A nanobody against a LytR C-terminal domain-containing protein

A tyrosine on a helix, flanked by a glutamate and a pair of loop leucines, is the most distinctive residue of this site on the LytR C-terminal domain-containing protein from Ignavibacteria. All structures and binding effects described here were predicted by computation, and none was measured in a laboratory.

Target sequence: MSYNLYSKLLPFNSGNKEIISTNSPTTKIQVEVLNGCGVSGIANRLTDFLREKSFDVVNMGNYRSFEIDNSIVIDRSGKLIYAQVIADSIGLNRSNIIQQINKEYLLDVTIILGNDYSQLVPLKKRS

Starting nanobody: QVQLQESGGGLVQAGGSLRLSCAASGRTSSILIMGWFRQAPGKEREFVAAISRSGDRTNYADSVKGRFTISRDNAKNTVYLQMNSLKPEDTAVYYCAASEKGLGVGEYDYWGQGTQVTVSS

The predicted pose of the binder on its target:
Amino acid sequence: MSYNLYSKLLPFNSGNKEIISTNSPTTKIQVEVLNGCGVSGIANRLTDFLREKSFDVVNMGNYRSFEIDNSIVIDRSGKLIYAQVIADSIGLNRSNIIQQINKEYLLDVTIILGNDYSQLVPLKKRS
Amino acid sequence: QVQLQESGGGLVQAGGSLRLSCAASGRTSSILIMGWFRQAPGKEREFVAAISRSGDRTNYADSVKGRFTISRDNAKNTVYLQMNSLKPEDTAVYYCAASEKGLGVGEYDYWGQGTQVTVSS
């Protein structure tokens, strides 16, 4: 079947076709986490959080620049709802979602961590 | 190092079929994605199809959906492109490429030499 897409994302629940649903147990949102701020270990910390939330982090790496000021969520697959779920989960404003559809990447969402990383829910400092 | 070797290209009449193979060798455990790209004379290289290391995710360019199928044989580190219902517009050099862990996914680091596919009308 040539179009069996992203209708199933999260652990079991009942759900709607073509949108993110808690009853879509067979397909996880696939994510790439890139360090765009140069803080050692920060991509690993976010990855741990995302995996705990049952997101499928398929790659971690460095962005081509460490001078990203504001973290970005990139919709790679055209399923904007997936990017929205990711942004909400990490506490990033949805206005920081951009769409750059790249079918050859075989992933749904790229996260680029910027210098504002400590404002994201899973990366906030505790004191 | 990863080396990629394509095979299976040739001349075929419109409506026909070909199967391309790409054998990967070397340090293949670091590969995340393998894919096929093509370049027709005078045109830029374009994406055709990609498959994840596990084989559980695939994607295709719109122009080939329903006609081309990418698959892999994990035991042989080989990726296949089954091309059916070929059209003259599919005439191109087809390249196998691989993307490695630890870099941005869209940075295909390894490329084969290419195999010519010619579809006659």
């Amino acid at each position: 079947m040539s179009y069996n897409l992203y209708s199933k994302l999260l652990p079991f629940n009942s759900g709607n076709k073509e949108i993110i649903s808690t009853n879509s147990p067979t397909t996880k949102i696939q994510v790439e986490v890139l360090n765009g701020c140069g803080v050692s270990g920060i991509a690993n910390r976010l990855t741990d959080f995302l995996r705990e939330k049952s997101f499928d982090v398929v790659n971690m790496g460095n962005y081509r620049s460490f001078e990203i000021d504001n973290s970005i969520v990139i919709d790679r697959s055209g399923k904007l709802i997936y990017a929205q779920v990711i942004a909400d989960s990490i506490g990033l404003n949805r206005s920081n979602i951009i769409q750059q559809i790249n079918k050859e990447y075989l992933l749904d969402v790229t996260i680029i961590l910027g210098n504002d990383y400590s404002q994201l829910v899973p990366l906030k400092k505790r004191s | 190092q990863v080396q990629l070797q394509e095979s299976g290209g040739g001349l075929v009449q419109a409506g026909g079929s070909l199967r391309l193979s790409c054998a990967a060798s070397g340090r293949t455990s670091s590969i995340l994605i393998m894919g096929w790209f093509r370049q027709a004379p005078g045109k830029e290289r374009e994406f055709v199809a990609a498959i994840s290391r596990s084989g559980d995710r695939t994607n295709y360019a719109d122009s080939v959906k329903g006609r081309f199928t990418i698959s892999r044989d994990n035991a042989k580190n080989t990726v296949y492109l089954q091309m059916n219902s070929l059209k003259p517009e599919d005439t191109a050099v087809y390249y196998c490429a691989a993307s490695e862990k630890g870099l941005g996914v869209g940075e295909y680091d390894y490329w084969g030499q290419g195999t010519q596919v010619t579809v006659s009308s």

Residues are numbered sequentially along each chain, not by an antibody scheme. At the start, the binder's three CDR loops and part of its framework met the target's Lys103 to Asp108 segment and its strand residues Gln30, Glu32 and Asn59. This design was the first running best.

1. With Ser52Pro in place, predicted binding fell sharply. The CDR2 serine had only grazed target Leu106, yet the variant could not be placed reliably on the target. Proline removes a backbone NH and restricts the chain, so it may have distorted CDR2. The starting design was kept.

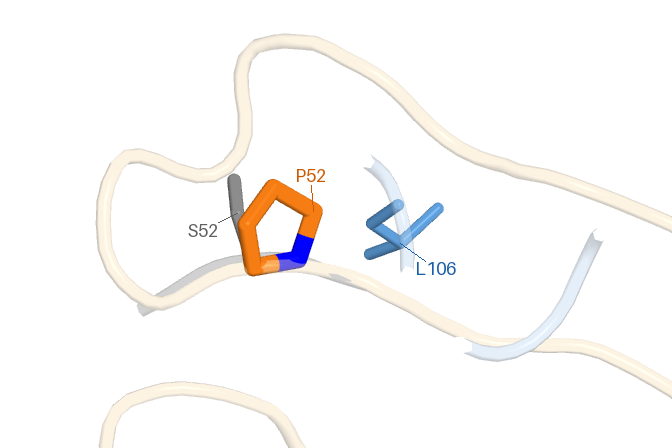
Ser52Pro laid onto the earlier pose, with the old side chain gray, the new one orange and target Leu106 blue. The close-ups each come from a single predicted structure, whose polar contacts are dashed; the text follows the consensus of the predictions, so the two can differ.

2. When the binder underwent Tyr108Thr, its complex was predicted to form much less readily. The CDR3 tyrosine had rested against target Glu104 and hydrogen-bonded to its backbone. Threonine was probably too short to do the same. No dependable binding geometry emerged, and tyrosine stayed.

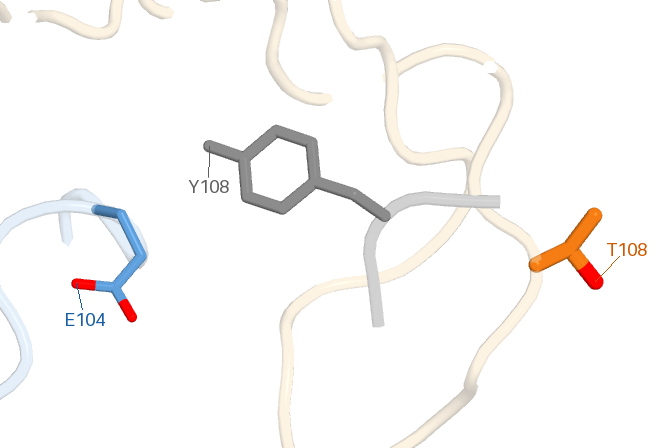
Tyr108Thr superimposed on the earlier pose, beside target Glu104.

3. According to the structural model, Asn59Tyr greatly decreased binding. The binder's Asn59, in CDR2, had lain against target Lys103 and hydrogen-bonded to its backbone. A bulky ring may not have fitted where the small amide did, although the variant's placement was too uncertain to show this. It was dropped.

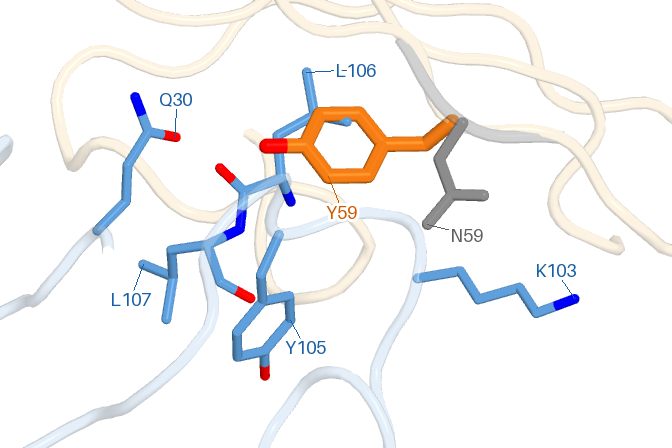
Asn59Tyr laid onto the earlier pose, among target Gln30, Lys103, Tyr105, Leu106 and Leu107.

4. With Tyr108Asn in place, computed binding dropped steeply. Asparagine can form hydrogen bonds, but it presumably lacked the reach and flat surface that tyrosine had offered target Glu104. The model found no convincing arrangement for the complex, and the starting design remained the running best.

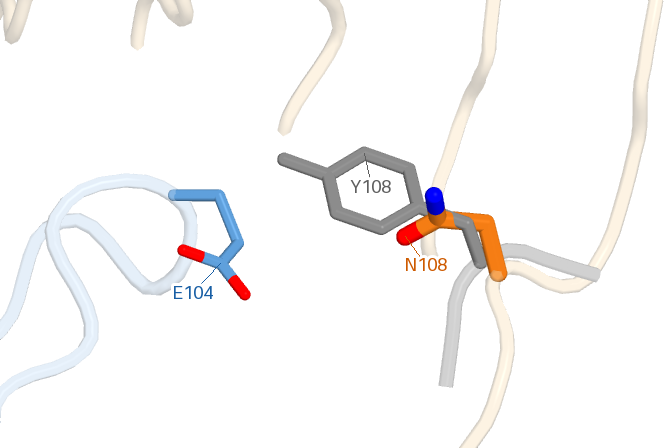
Tyr108Asn overlaid on the earlier pose, next to target Glu104.

5. After Ile33Val + Leu103Lys + Glu107Arg, the complex was expected to form more readily. In CDR1, the smaller Val33 still met target Leu106 but no longer Tyr105. In CDR3, Lys103 preserved the hydrogen bond from its backbone to target Asn59, and position 107 had no lasting contact before or after. The contacts did not explain the gain. Added positive charge may have suited a site bearing several acidic residues, but no substitution was tested alone. All three were carried forward.

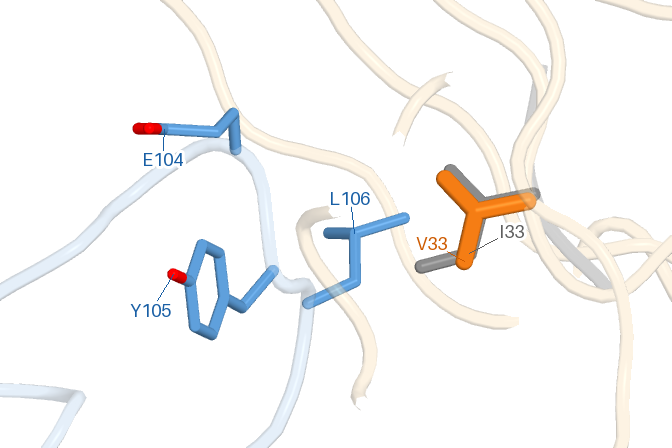
Ile33Val with target Glu104, Tyr105 and Leu106.

6. In the model, Val33Gly + Ala50Asp + Ser52Phe weakened binding severely. Binder Val33 and Ala50 had both pressed against target Leu106, with Ser52 at its edge, and the variant had no trustworthy placement. Lost hydrophobic surface, a charge beside leucine or crowding by phenylalanine could each have been responsible. None was retained.

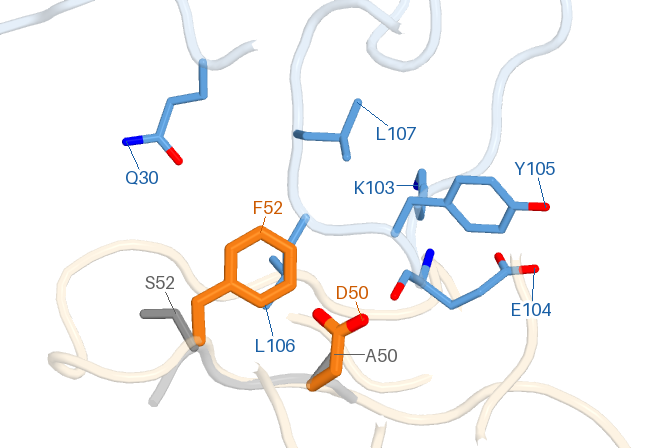
Ser52Phe and Ala50Asp laid onto the earlier pose, with target Gln30 and Lys103 through Leu107.

7. With Gly106Asp in place, predicted binding stayed about level. The CDR3 glycine had brushed target Tyr105, whereas aspartate found no regular partner. Binder Phe37 gained contact with target Glu104 while binder Val105 lost contact with target Asn59, changes that may have offset each other. The running best kept glycine.

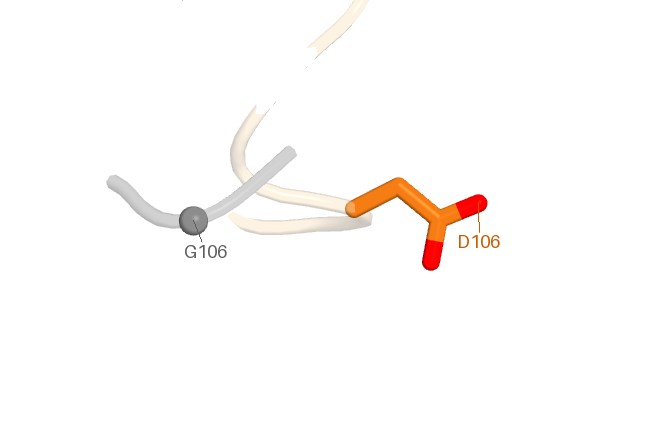
Gly106Asp, with the old binder laid onto the new pose and no target residue near enough to draw.

8. Once the binder carried Ser99Ile, its complex was predicted to form far more readily. Serine at this CDR3 position had made no persistent contact, but isoleucine lay against target Tyr105, plausibly giving the ring a hydrophobic partner. That tyrosine also gained packing from binder Tyr108 and a hydrogen bond from the backbone of binder Gly106, while binder Leu32 reached target Val58. Target Lys103 lost its packing with binder Phe47 and Asn59 and its salt bridge with Asp62, apparently an affordable trade. This variant became the running best.

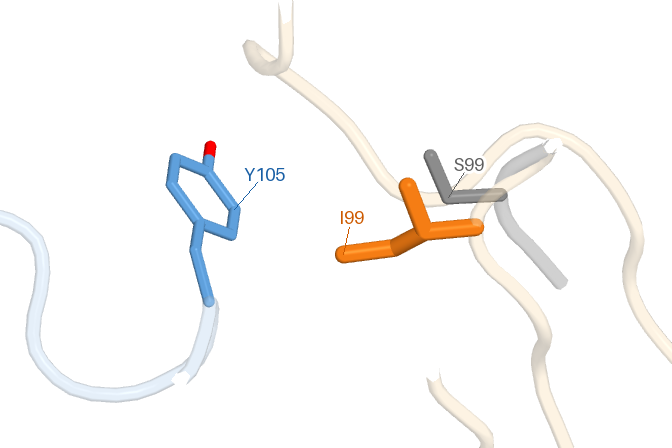
Ser99Ile beside target Tyr105.

9. According to the model, Arg57Leu strongly decreased binding. The CDR2 arginine had both touched and hydrogen-bonded to target Gln30, and leucine kept only the packing, which suggested that this polar spot needed a polar partner. Binder Tyr108 also lost contact with target Tyr105, although the salt bridge from binder Asp62 to target Lys103 returned. Arginine was retained.

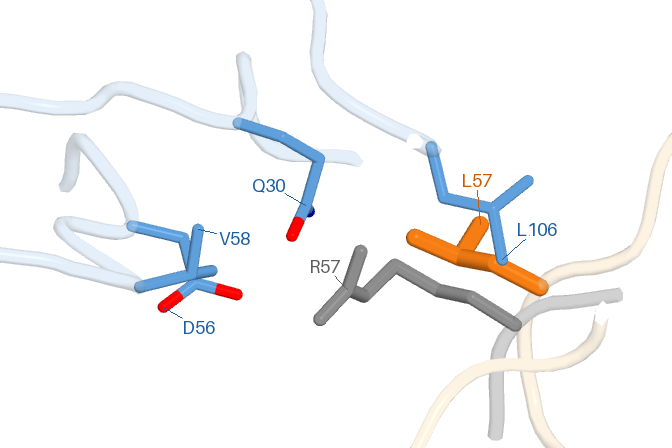
Arg57Leu with target Gln30, Asp56, Val58 and Leu106.

10. With Tyr108Val in place, modelled binding fell a long way. Valine did not engage the target consistently, so the hydrogen bond to the Glu104 backbone and the packing against target Glu104 and Tyr105 were gone from this position. New contacts from binder Phe37, Phe47 and Asn59 evidently did not compensate, and the variant was set aside.

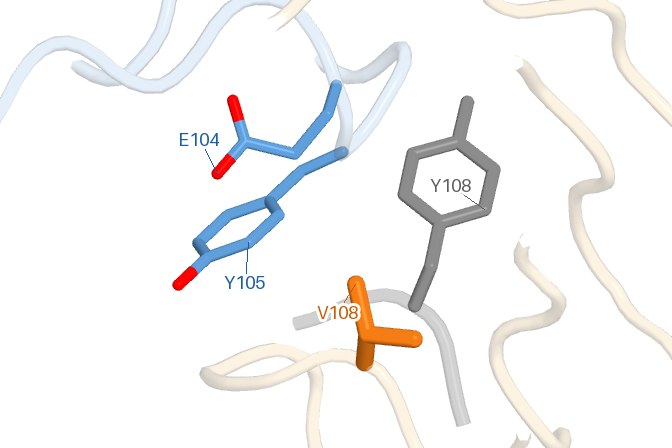
Tyr108Val with target Glu104 and Tyr105.

11. When the binder underwent Val33Ser + Thr58Ile + Tyr108Trp, the complex was expected to form much less readily. Ser33 only skimmed target Leu106, as CDR2 position 58 did before and after. Tryptophan still met target Tyr105 but lost tyrosine's hold on Glu104. Among other shifts, binder Asn59 lost its hydrogen bond to target Lys103, and binder Asp56 gained one to target Gln30. The loss could not be assigned to one substitution, and all three were discarded.

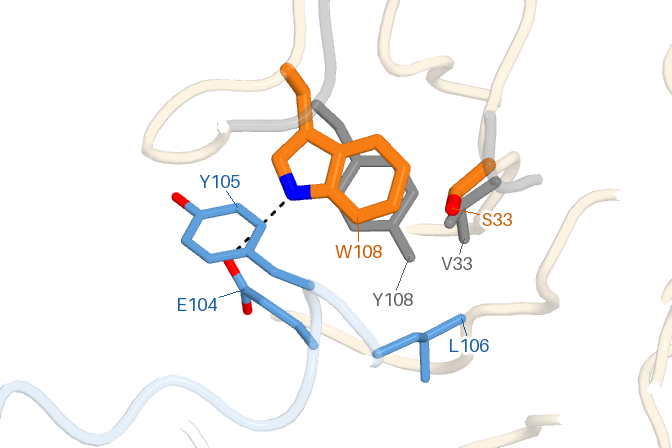
Tyr108Trp and Val33Ser with target Glu104, Tyr105 and Leu106.

12. The model indicated that Tyr108Leu greatly reduced binding. Leucine scarcely reached target Glu104 and had no hydroxyl to bond with its backbone. Binder Phe37, Phe47 and Ala50 gained contacts on the helix, while Leu32 and Val105 lost theirs with target Val58 and Leu107, respectively. Hydrophobic bulk alone seemed insufficient, and tyrosine stayed.

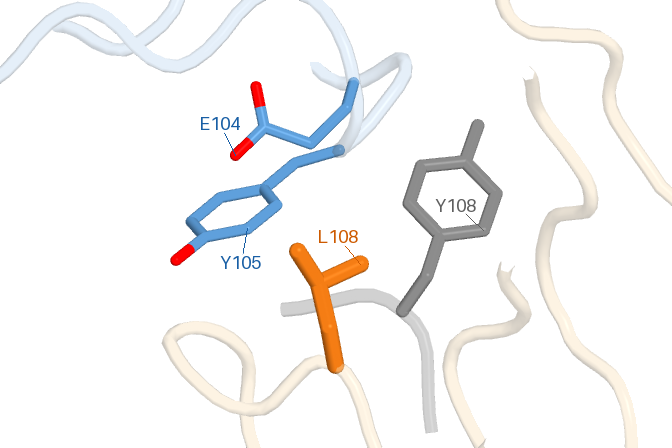
Tyr108Leu with target Glu104 and Tyr105.

13. With Gly102Pro in place, predicted binding declined drastically. The backbone of this CDR3 glycine had hydrogen-bonded to target Asn59. Proline, rigid and without an amide hydrogen, may have prevented that bond or the loop shape behind it. No credible bound arrangement was found, and glycine was kept.

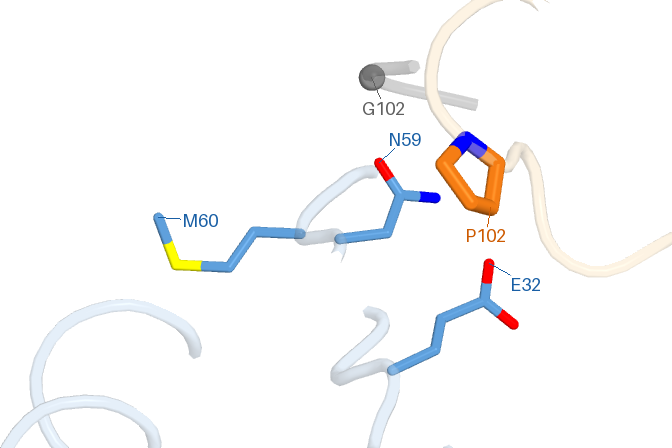
Gly102Pro laid onto the earlier pose, near target Glu32, Asn59 and Met60.

14. After Lys101Arg, the complex was computed to form about as readily as before. Both long, positive side chains made only glancing contact with target Asn59, consistent with a peripheral role for this CDR3 position. The running best was unchanged.

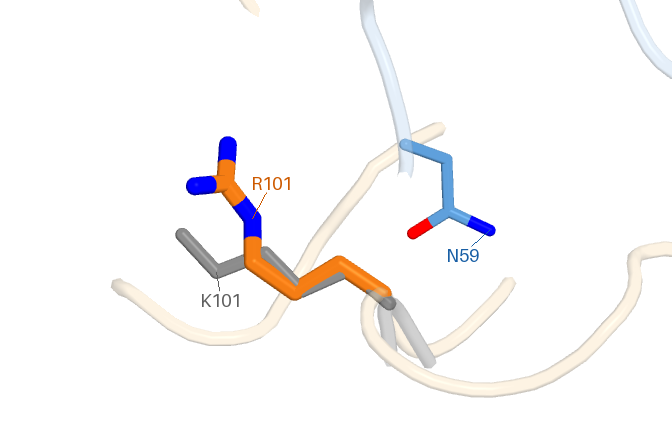
Lys101Arg beside target Asn59.

15. According to the structural model, Val105Asn decreased binding. The CDR3 valine had nestled among target Glu32, Tyr105 and Leu107, its backbone hydrogen-bonding to target Glu32 and Arg76. Asparagine made only faint contacts, probably because a polar amide suited this partly hydrophobic spot poorly. Binder Tyr108 also lost target Tyr105, although contacts with target Lys103 returned. Valine remained.

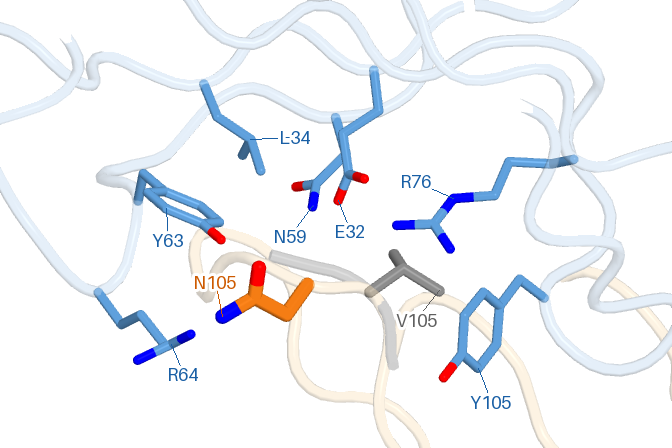
Val105Asn among target residues including Glu32, Leu34, Arg76 and Tyr105.

16. With Gly104Gln in place, predicted binding rose. The CDR3 glycine had lain just within reach of target Glu32, Leu34 and Asn62. Glutamine settled against target Leu34 and Tyr63, so its longer side chain likely covered surface that glycine had left open. The substitution was carried forward.

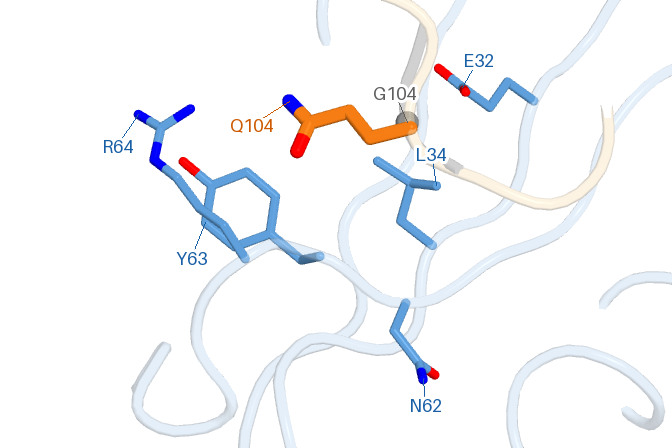
Gly104Gln with target Glu32, Leu34, Asn62, Tyr63 and Arg64.

The best design overall carried Ile33Val + Ser99Ile + Leu103Lys + Gly104Gln + Glu107Arg. It was predicted to bind far better than the starting nanobody, and its interface was modelled with confidence.

Final sequence: QVQLQESGGGLVQAGGSLRLSCAASGRTSSILVMGWFRQAPGKEREFVAAISRSGDRTNYADSVKGRFTISRDNAKNTVYLQMNSLKPEDTAVYYCAAIEKGKQVGRYDYWGQGTQVTVSS

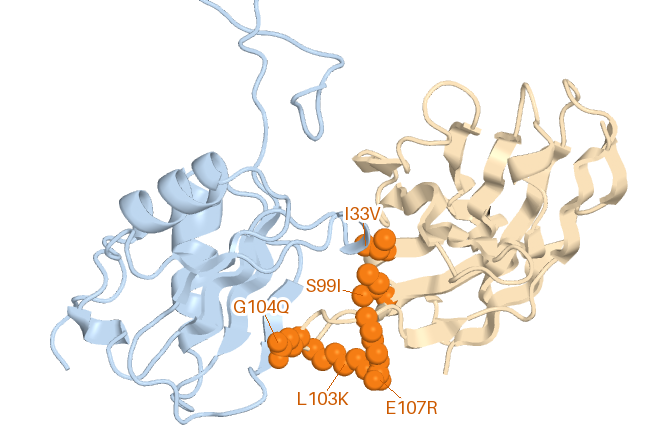
The whole final complex, with the target pale blue, the binder pale orange and the side chains that differ from the start as orange spheres.

The predictions favored a binder that surrounded target Tyr105 with Ile99, Val105 and Tyr108, supported by the backbone of Gly106. At binder position 108 they favored tyrosine specifically, probably because it combined ring packing with a hydrogen bond to the backbone of target Glu104. Small hydrophobic side chains at binder positions 33 and 50 covered target Leu106, and glutamine at 104 extended the interface to target Leu34 and Tyr63.

Among polar contacts, they favored the binder's Asn59 against the backbone of target Lys103, and its Arg57, which in the final model lay on target Gln30, bonded to the Lys28 backbone and formed a salt bridge with Asp108. The CDR3 backbone held target Asn59 and Glu32. Binder positions 101 and 106 tolerated the substitutions tried, without gain. The predictions argued against proline at binder positions 52 and 102, tyrosine at 59, leucine at 57, asparagine at 105 and smaller side chains at 108.